# Mutations in a minibinder against dynein light chain

The target is dynein light chain from Cyprinoidei.

Target sequence: MEILTTKMSDEMQREVLQVALLAVNMYTKDNDIATNIKKEFERKHGGTWHCIIGSSGYNVKLKCYINVSVGDKDILLFRTD

Starting binder sequence: MSEAERKEEFKRRLRARYEAAIARGELDLSPAEVEDIVEQMAEMIVDDGDFENAMRSIPRFVESLVAIDAERRAQ

Predicted complex (target, then binder):
Amino acid sequence: MEILTTKMSDEMQREVLQVALLAVNMYTKDNDIATNIKKEFERKHGGTWHCIIGSSGYNVKLKCYINVSVGDKDILLFRTD
Amino acid sequence: MSEAERKEEFKRRLRARYEAAIARGELDLSPAEVEDIVEQMAEMIVDDGDFENAMRSIPRFVESLVAIDAERRAQ
């Protein structure tokens, strides 16, 4: 498991690592994994969050994001508001 | 086992693993930070299937955080 790129506090990065690893171990379908991660961050932190799995090509201005590799999955979690 | 009982057992087991890693000097987390993490992860556990998968994965959660902290200290 590896953090590829991020703009988040160290504390929130630790949250992402643990939440993402749990989600990957609970679910097999990427849509279920992404949904579970986004919902947890919305529950805890509020705001509007989005989670994408499997894409490596994006170009957006993000103030709060993390891209993490978990097993064979690339996971991007970001906040838009 | 109720949802609440599953959440409490998961937190107890995971907290113990974080505390052990901290005692070995492998993690630098306060008790409040540990509690925040275990509470957050427990919120994701809803049914018996989730609980069993989560419990089986407990060693991996702690090891992953230890590895990242070690990487950052080496930089």

Every structure and binding effect described here is a computational prediction, not a measurement.

## D36->Y

With D36->Y in place, the target is predicted to be engaged far worse than by the starting design, which serves as the first template. On binder helix 2, D36 forms a salt bridge with target K44, although it also lies near the target's acidic E11 and E15. Tyrosine removes both attraction and repulsion and adds a bulky ring. The variant cannot be placed reliably on the target, so blaming the lost bridge or the added bulk is an inference.

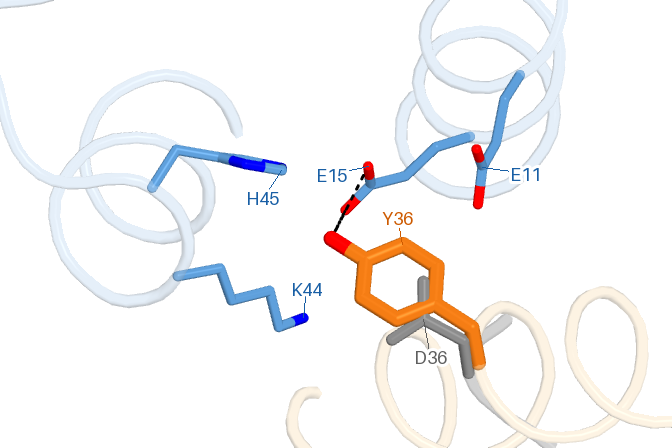
D36->Y beside target E11, E15, K44 and H45, with the old side chain gray, the new one orange and target residues blue. Throughout, dashed lines are the polar contacts of just the one model drawn; the discussion ignores those that don't recur across predictions.

## F61->W

Under F61->W, predicted binding is far worse. F61, on binder helix 3, rests against target L21 and L22 and has a backbone hydrogen bond with target Q18. Tryptophan is also aromatic, but its larger ring system may not fit this hydrophobic patch. No dependable bound structure emerges to check this.

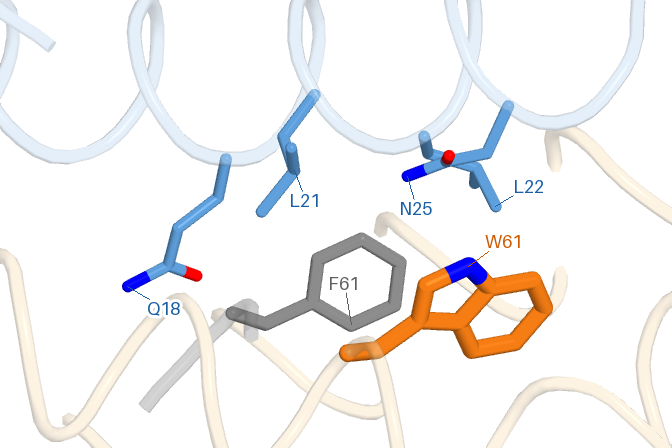
F61->W with target Q18, L21, L22 and N25.

## D50->L + N53->L

Introducing D50->L + N53->L greatly decreases the binder's predicted affinity. Its loop residue D50 and helix 3 residue N53 both touch target M26. Leucines might seem suitable partners for a methionine, yet the modelled complex becomes uncertain, and neither mutation can be blamed separately.

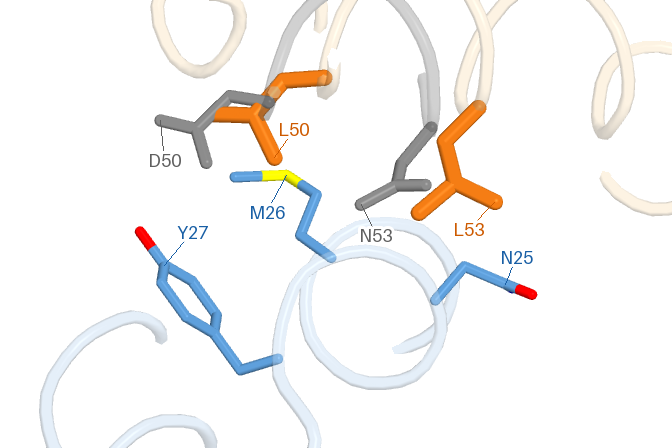
D50->L + N53->L with target N25, M26 and Y27.

## F61->E

The F61->E variant, set against the template, is predicted to be a far weaker binder. It has no well-defined position on the target. Replacing the binder's phenyl ring with a carboxylate probably sacrifices packing against target L21 and L22, whose nonpolar side chains cannot compensate a charge.

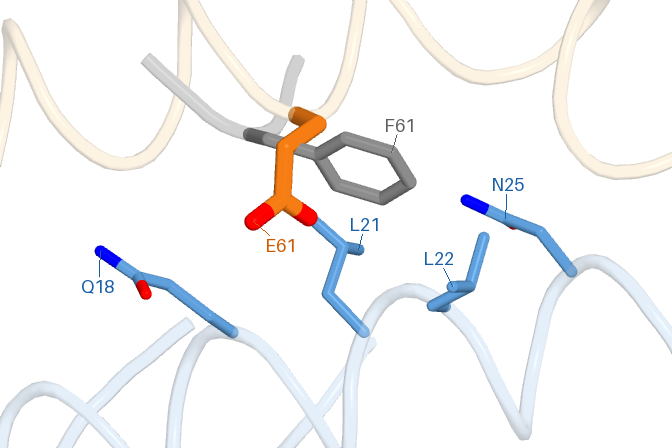
F61->E with target Q18, L21, L22 and N25.

## N53->A

With N53->A, binding is expected to increase relative to the template. Binder position 53 touches target M26 both before and after, so the contacts alone do not explain the gain. Alanine favors helices more than asparagine does, and may steady helix 3 while removing a polar amide from beside the methionine. This variant becomes the template.

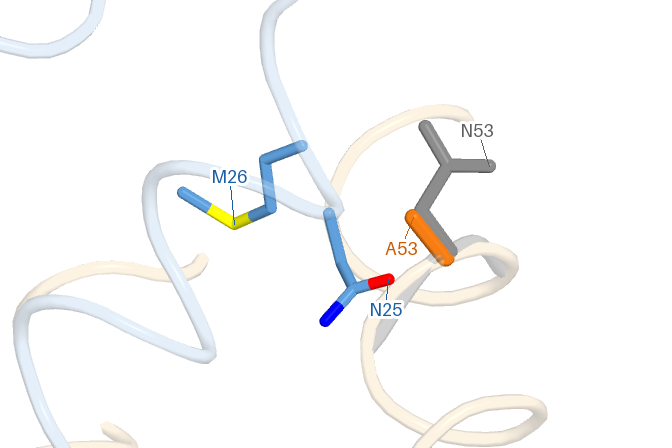
N53->A with target N25 and M26.

## S64->D

With S64->D in place, modelled engagement of the target is worse than by the template. S64, on binder helix 3, hydrogen-bonds to target Q18, whereas aspartate lies against target M1 instead. Binder L65 also loses contact with Q18. Binder R72 no longer sits near the like-charged target R14, but that relief apparently fails to offset the losses around the glutamine.

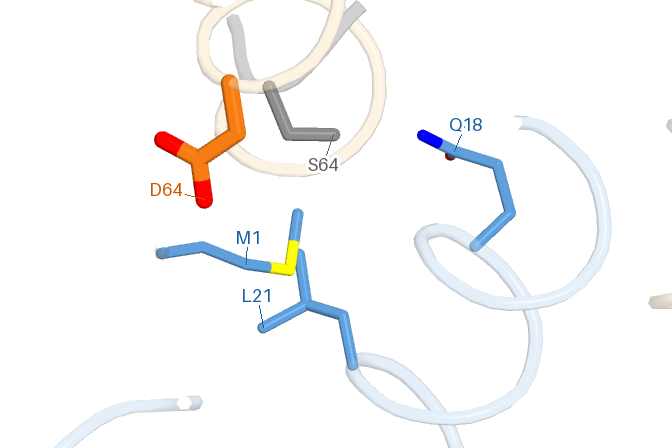
S64->D with target M1, Q18 and L21.

## R60->F

Under R60->F, predicted binding is essentially unaffected. R60, on binder helix 3, hydrogen-bonds to target N25, while phenylalanine only grazes target L21. The close approach of binder R72 to target R14 also disappears. The hydrogen bond may be worth little, or the changes may cancel. The template keeps R60.

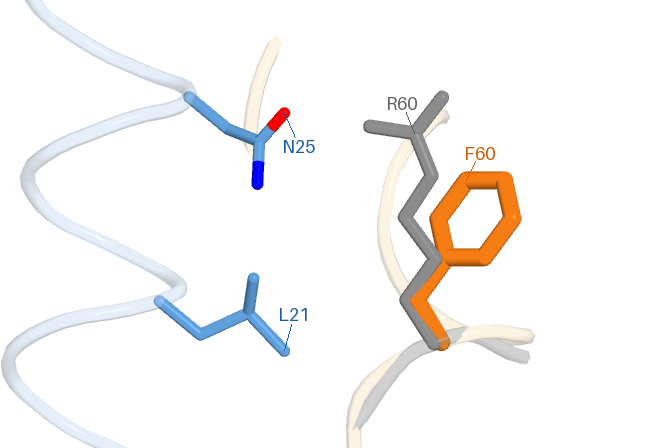
R60->F with target L21 and N25.

## M44->S

Introducing M44->S decreases the binder's computed affinity. From binder helix 2, M44 reaches across target V19, L22, A23, M26 and E40. Serine retains only M26 from that set and adds a hydrogen bond to target N36, while binder E43 gains a salt bridge with target R43. These polar gains seem a poor exchange for methionine's broad nonpolar packing.

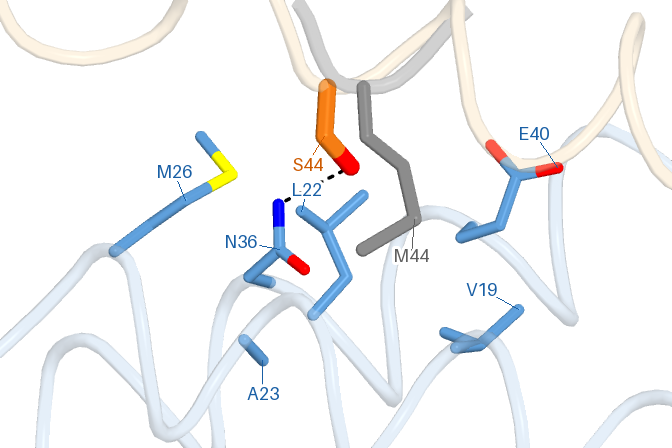
M44->S with target V19, L22, A23, M26, N36 and E40.

## M44->K

Set against the template, the M44->K variant is a far weaker binder in the predictions, with no trustworthy bound arrangement. Lysine is long and flexible like methionine, but would bring a charge to the hydrophobic surface around target V19, L22 and A23. Length alone appears insufficient here.

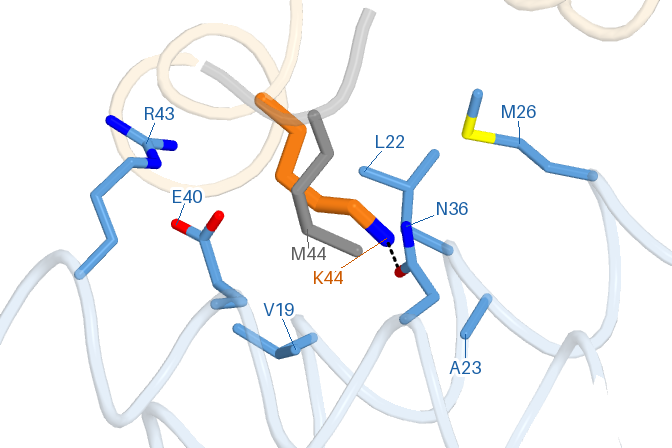
M44->K with target V19, L22, A23, M26, N36, E40 and R43.

## M41->L + R56->K

For M41->L + R56->K, binding is expected to stay about level with the template. On binder helix 2, leucine preserves methionine's contacts with target Q18 and L22 and adds V19. Position 56, on binder helix 3, makes no persistent target contact with either side chain. Binder F61 gains packing against target Q18, while binder S57 loses its packing against target N25, so the shifts may balance. Neither mutation is adopted from this variant.

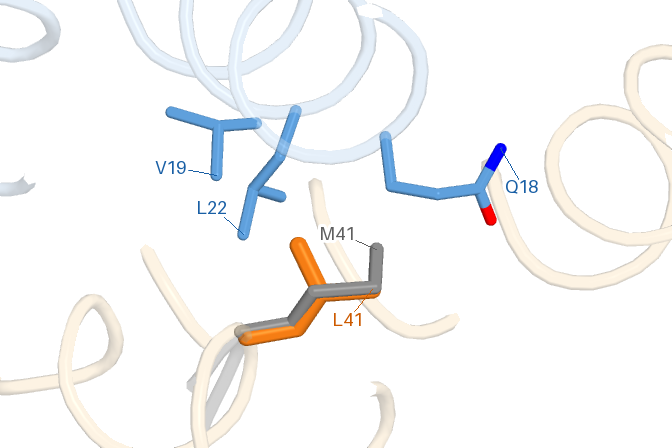
M41->L with target Q18, V19 and L22.

## S64->L

With S64->L in place, the target is engaged far worse than by the template, according to the prediction. The binder's new leucine touches target M1 and L17 but cannot reproduce serine's hydrogen bond to target Q18. Together with the aspartate result, this suggests that the site suits a small, neutral hydrogen-bonding side chain.

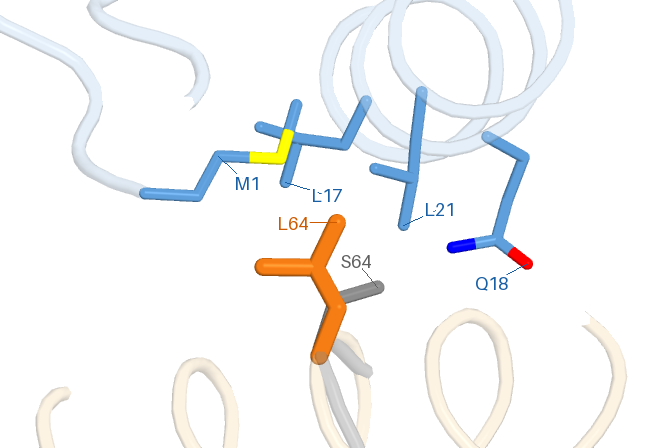
S64->L with target M1, L17, Q18 and L21.

## L29->H + E43->L

Under L29->H + E43->L, computed binding is far worse. In the template, loop residue L29 lies against target R14, and helix 2 residue E43 against target R43. Histidine makes the first site more polar, and leucine removes a negative charge from beside an arginine. Either could be harmful, but the variant's placement is too uncertain to show new contacts.

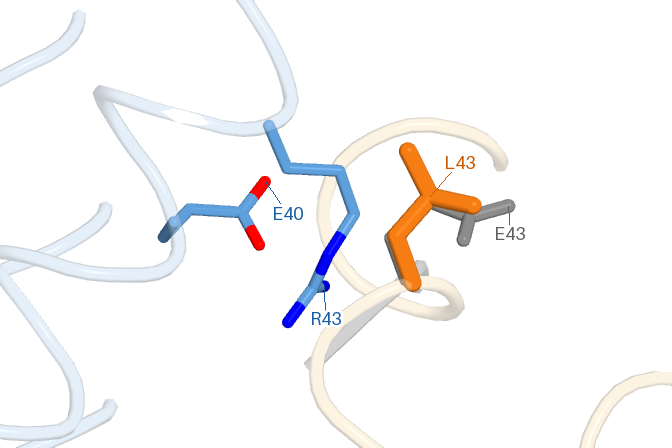
E43->L with target E40 and R43.

## S64->I + L65->M

Introducing S64->I + L65->M into binder helix 3 sharply decreases predicted affinity. Isoleucine trades the hydrogen bond to target Q18 for contacts with target M1 and L21, while methionine keeps leucine's partners, target R14 and Q18. Binder R60 gains contact with target L21, but binder L29, I37 and R72 lose their respective links to target R14, Q18 and D10, the last a salt bridge. The result fits the other replacements of S64, although a contribution from L65->M cannot be excluded.

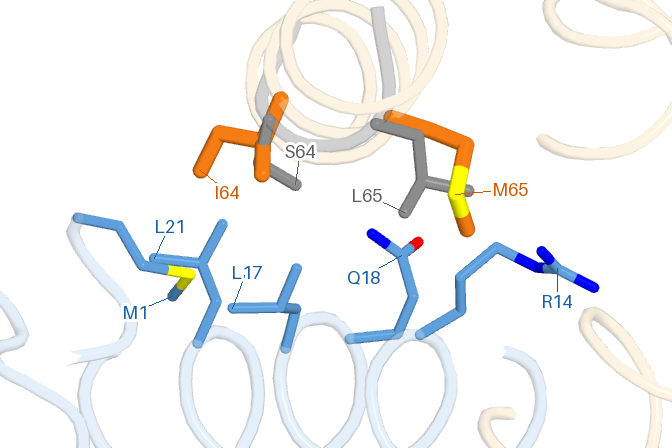
S64->I + L65->M with target M1, R14, L17, Q18 and L21.

## M41->L + F61->I

The M41->L + F61->I variant, set against the template, is predicted to be a stronger binder. Binder L41 again adds target V19 to its contacts with Q18 and L22. Binder I61 sits against target Q18 and L22, giving up the L21 contact and the backbone hydrogen bond. Binder F10 and I45 now reach target L22, and binder Q40 hydrogen-bonds to target E15. Binder E33 and D36 are no longer close to the like-charged target E11, although binder L29 loses contact with target R14.

The branched aliphatic pair may let the binder settle more closely around target L22. Since M41->L made little difference alongside R56->K, F61->I plausibly matters, but it is not tested alone. Both mutations join N53->A in the template.

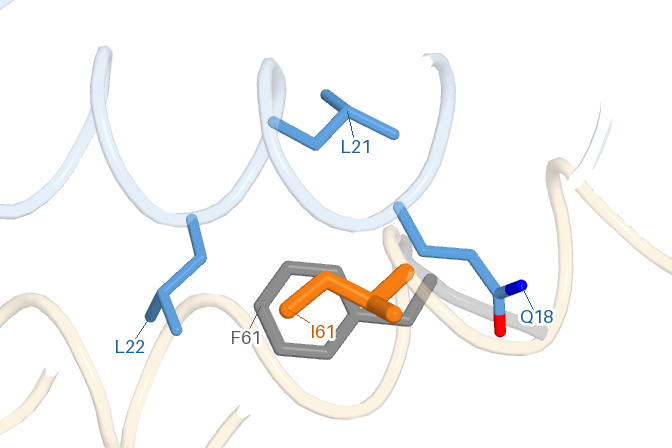
F61->I with target Q18, L21 and L22.

## S57->I + D69->S

With S57->I + D69->S, binding is expected to fall far below that of the template. On binder helix 3, isoleucine extends serine's contact with target N25 to L21 and L22, while S69 loses the salt bridge that aspartate makes with target R14. Binder A53 gains contact with target M26, but binder F10 and I45 leave target L22, and binder D48 loses its hydrogen bond to target Y27. Crowding near L22, the missing bridge, or both could be responsible.

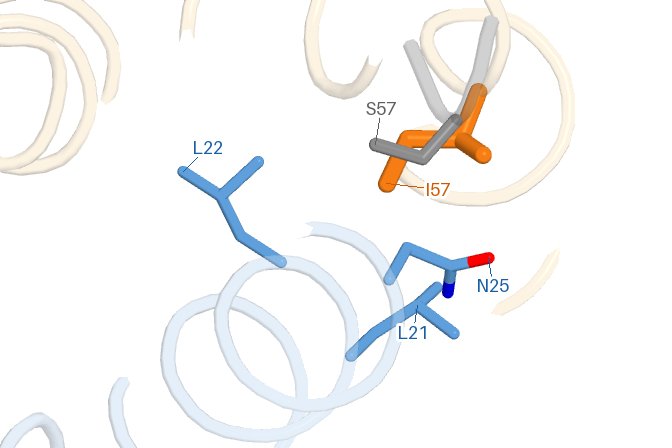
S57->I with target L21, L22 and N25.

## Y18->L + M44->D

With Y18->L + M44->D in place, predicted engagement is far worse than by the template, and no reliable complex is obtained. Leucine cannot make the hydrogen bond from Y18, on binder helix 1, to target Q18. Aspartate would put a short, charged side chain where binder M44 covers target V19, L22 and A23, close to the target's acidic E40. This agrees with the other replacements of M44, though the two effects are not separated.

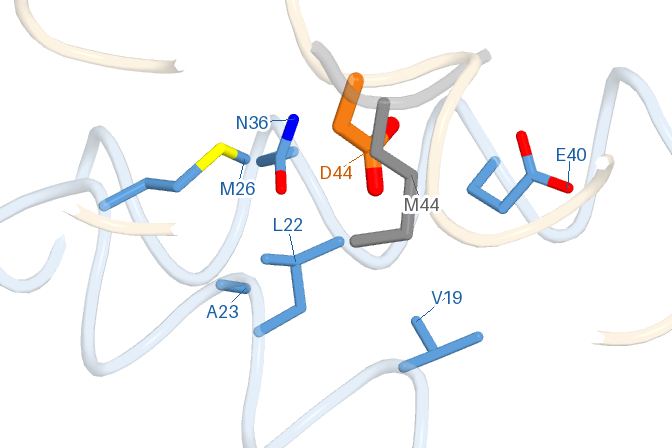
M44->D, laid onto the template's pose, with target V19, L22, A23, M26, N36 and E40.

## The design with M41->L + N53->A + F61->I

The best design overall carries M41->L + N53->A + F61->I. It is predicted to bind far better than the starting design, and its interface is modelled with confidence.

Final binder sequence: MSEAERKEEFKRRLRARYEAAIARGELDLSPAEVEDIVEQLAEMIVDDGDFEAAMRSIPRIVESLVAIDAERRAQ

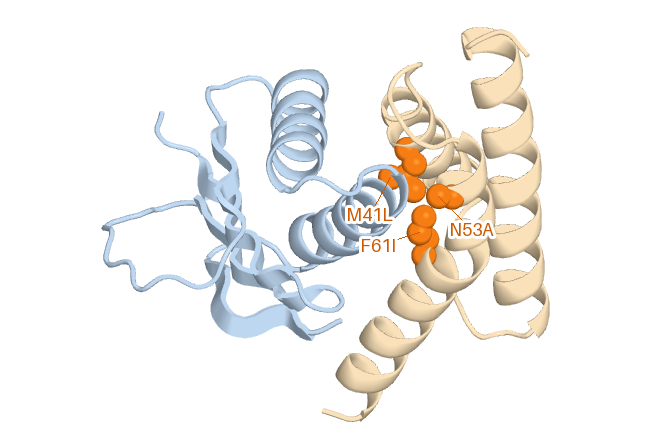
The whole final complex, with the target pale blue, the binder pale orange and side chains that differ from the start as orange spheres.

The predictions favor a binder that covers target V19, L22 and A23 with well-fitted nonpolar side chains: methionine at binder position 44, and leucine at 41 paired with isoleucine at 61. They prefer alanine to asparagine at binder position 53, near target M26. At binder position 64 they prefer serine to every alternative tried, although its hydrogen bond to target Q18 is not among the final contacts. Around this core, the best design has a hydrogen bond from binder Y18 to target Q18, and salt bridges from binder D36, D69 and R72 to target K44, R14 and D10, respectively.

Binder positions 56 and 60 appear more tolerant. Elsewhere in the binder, the predictions argue against charge at 44 or 61, a small polar residue at 44, tryptophan at 61, larger side chains at 64 and tyrosine in place of the salt-bridging D36.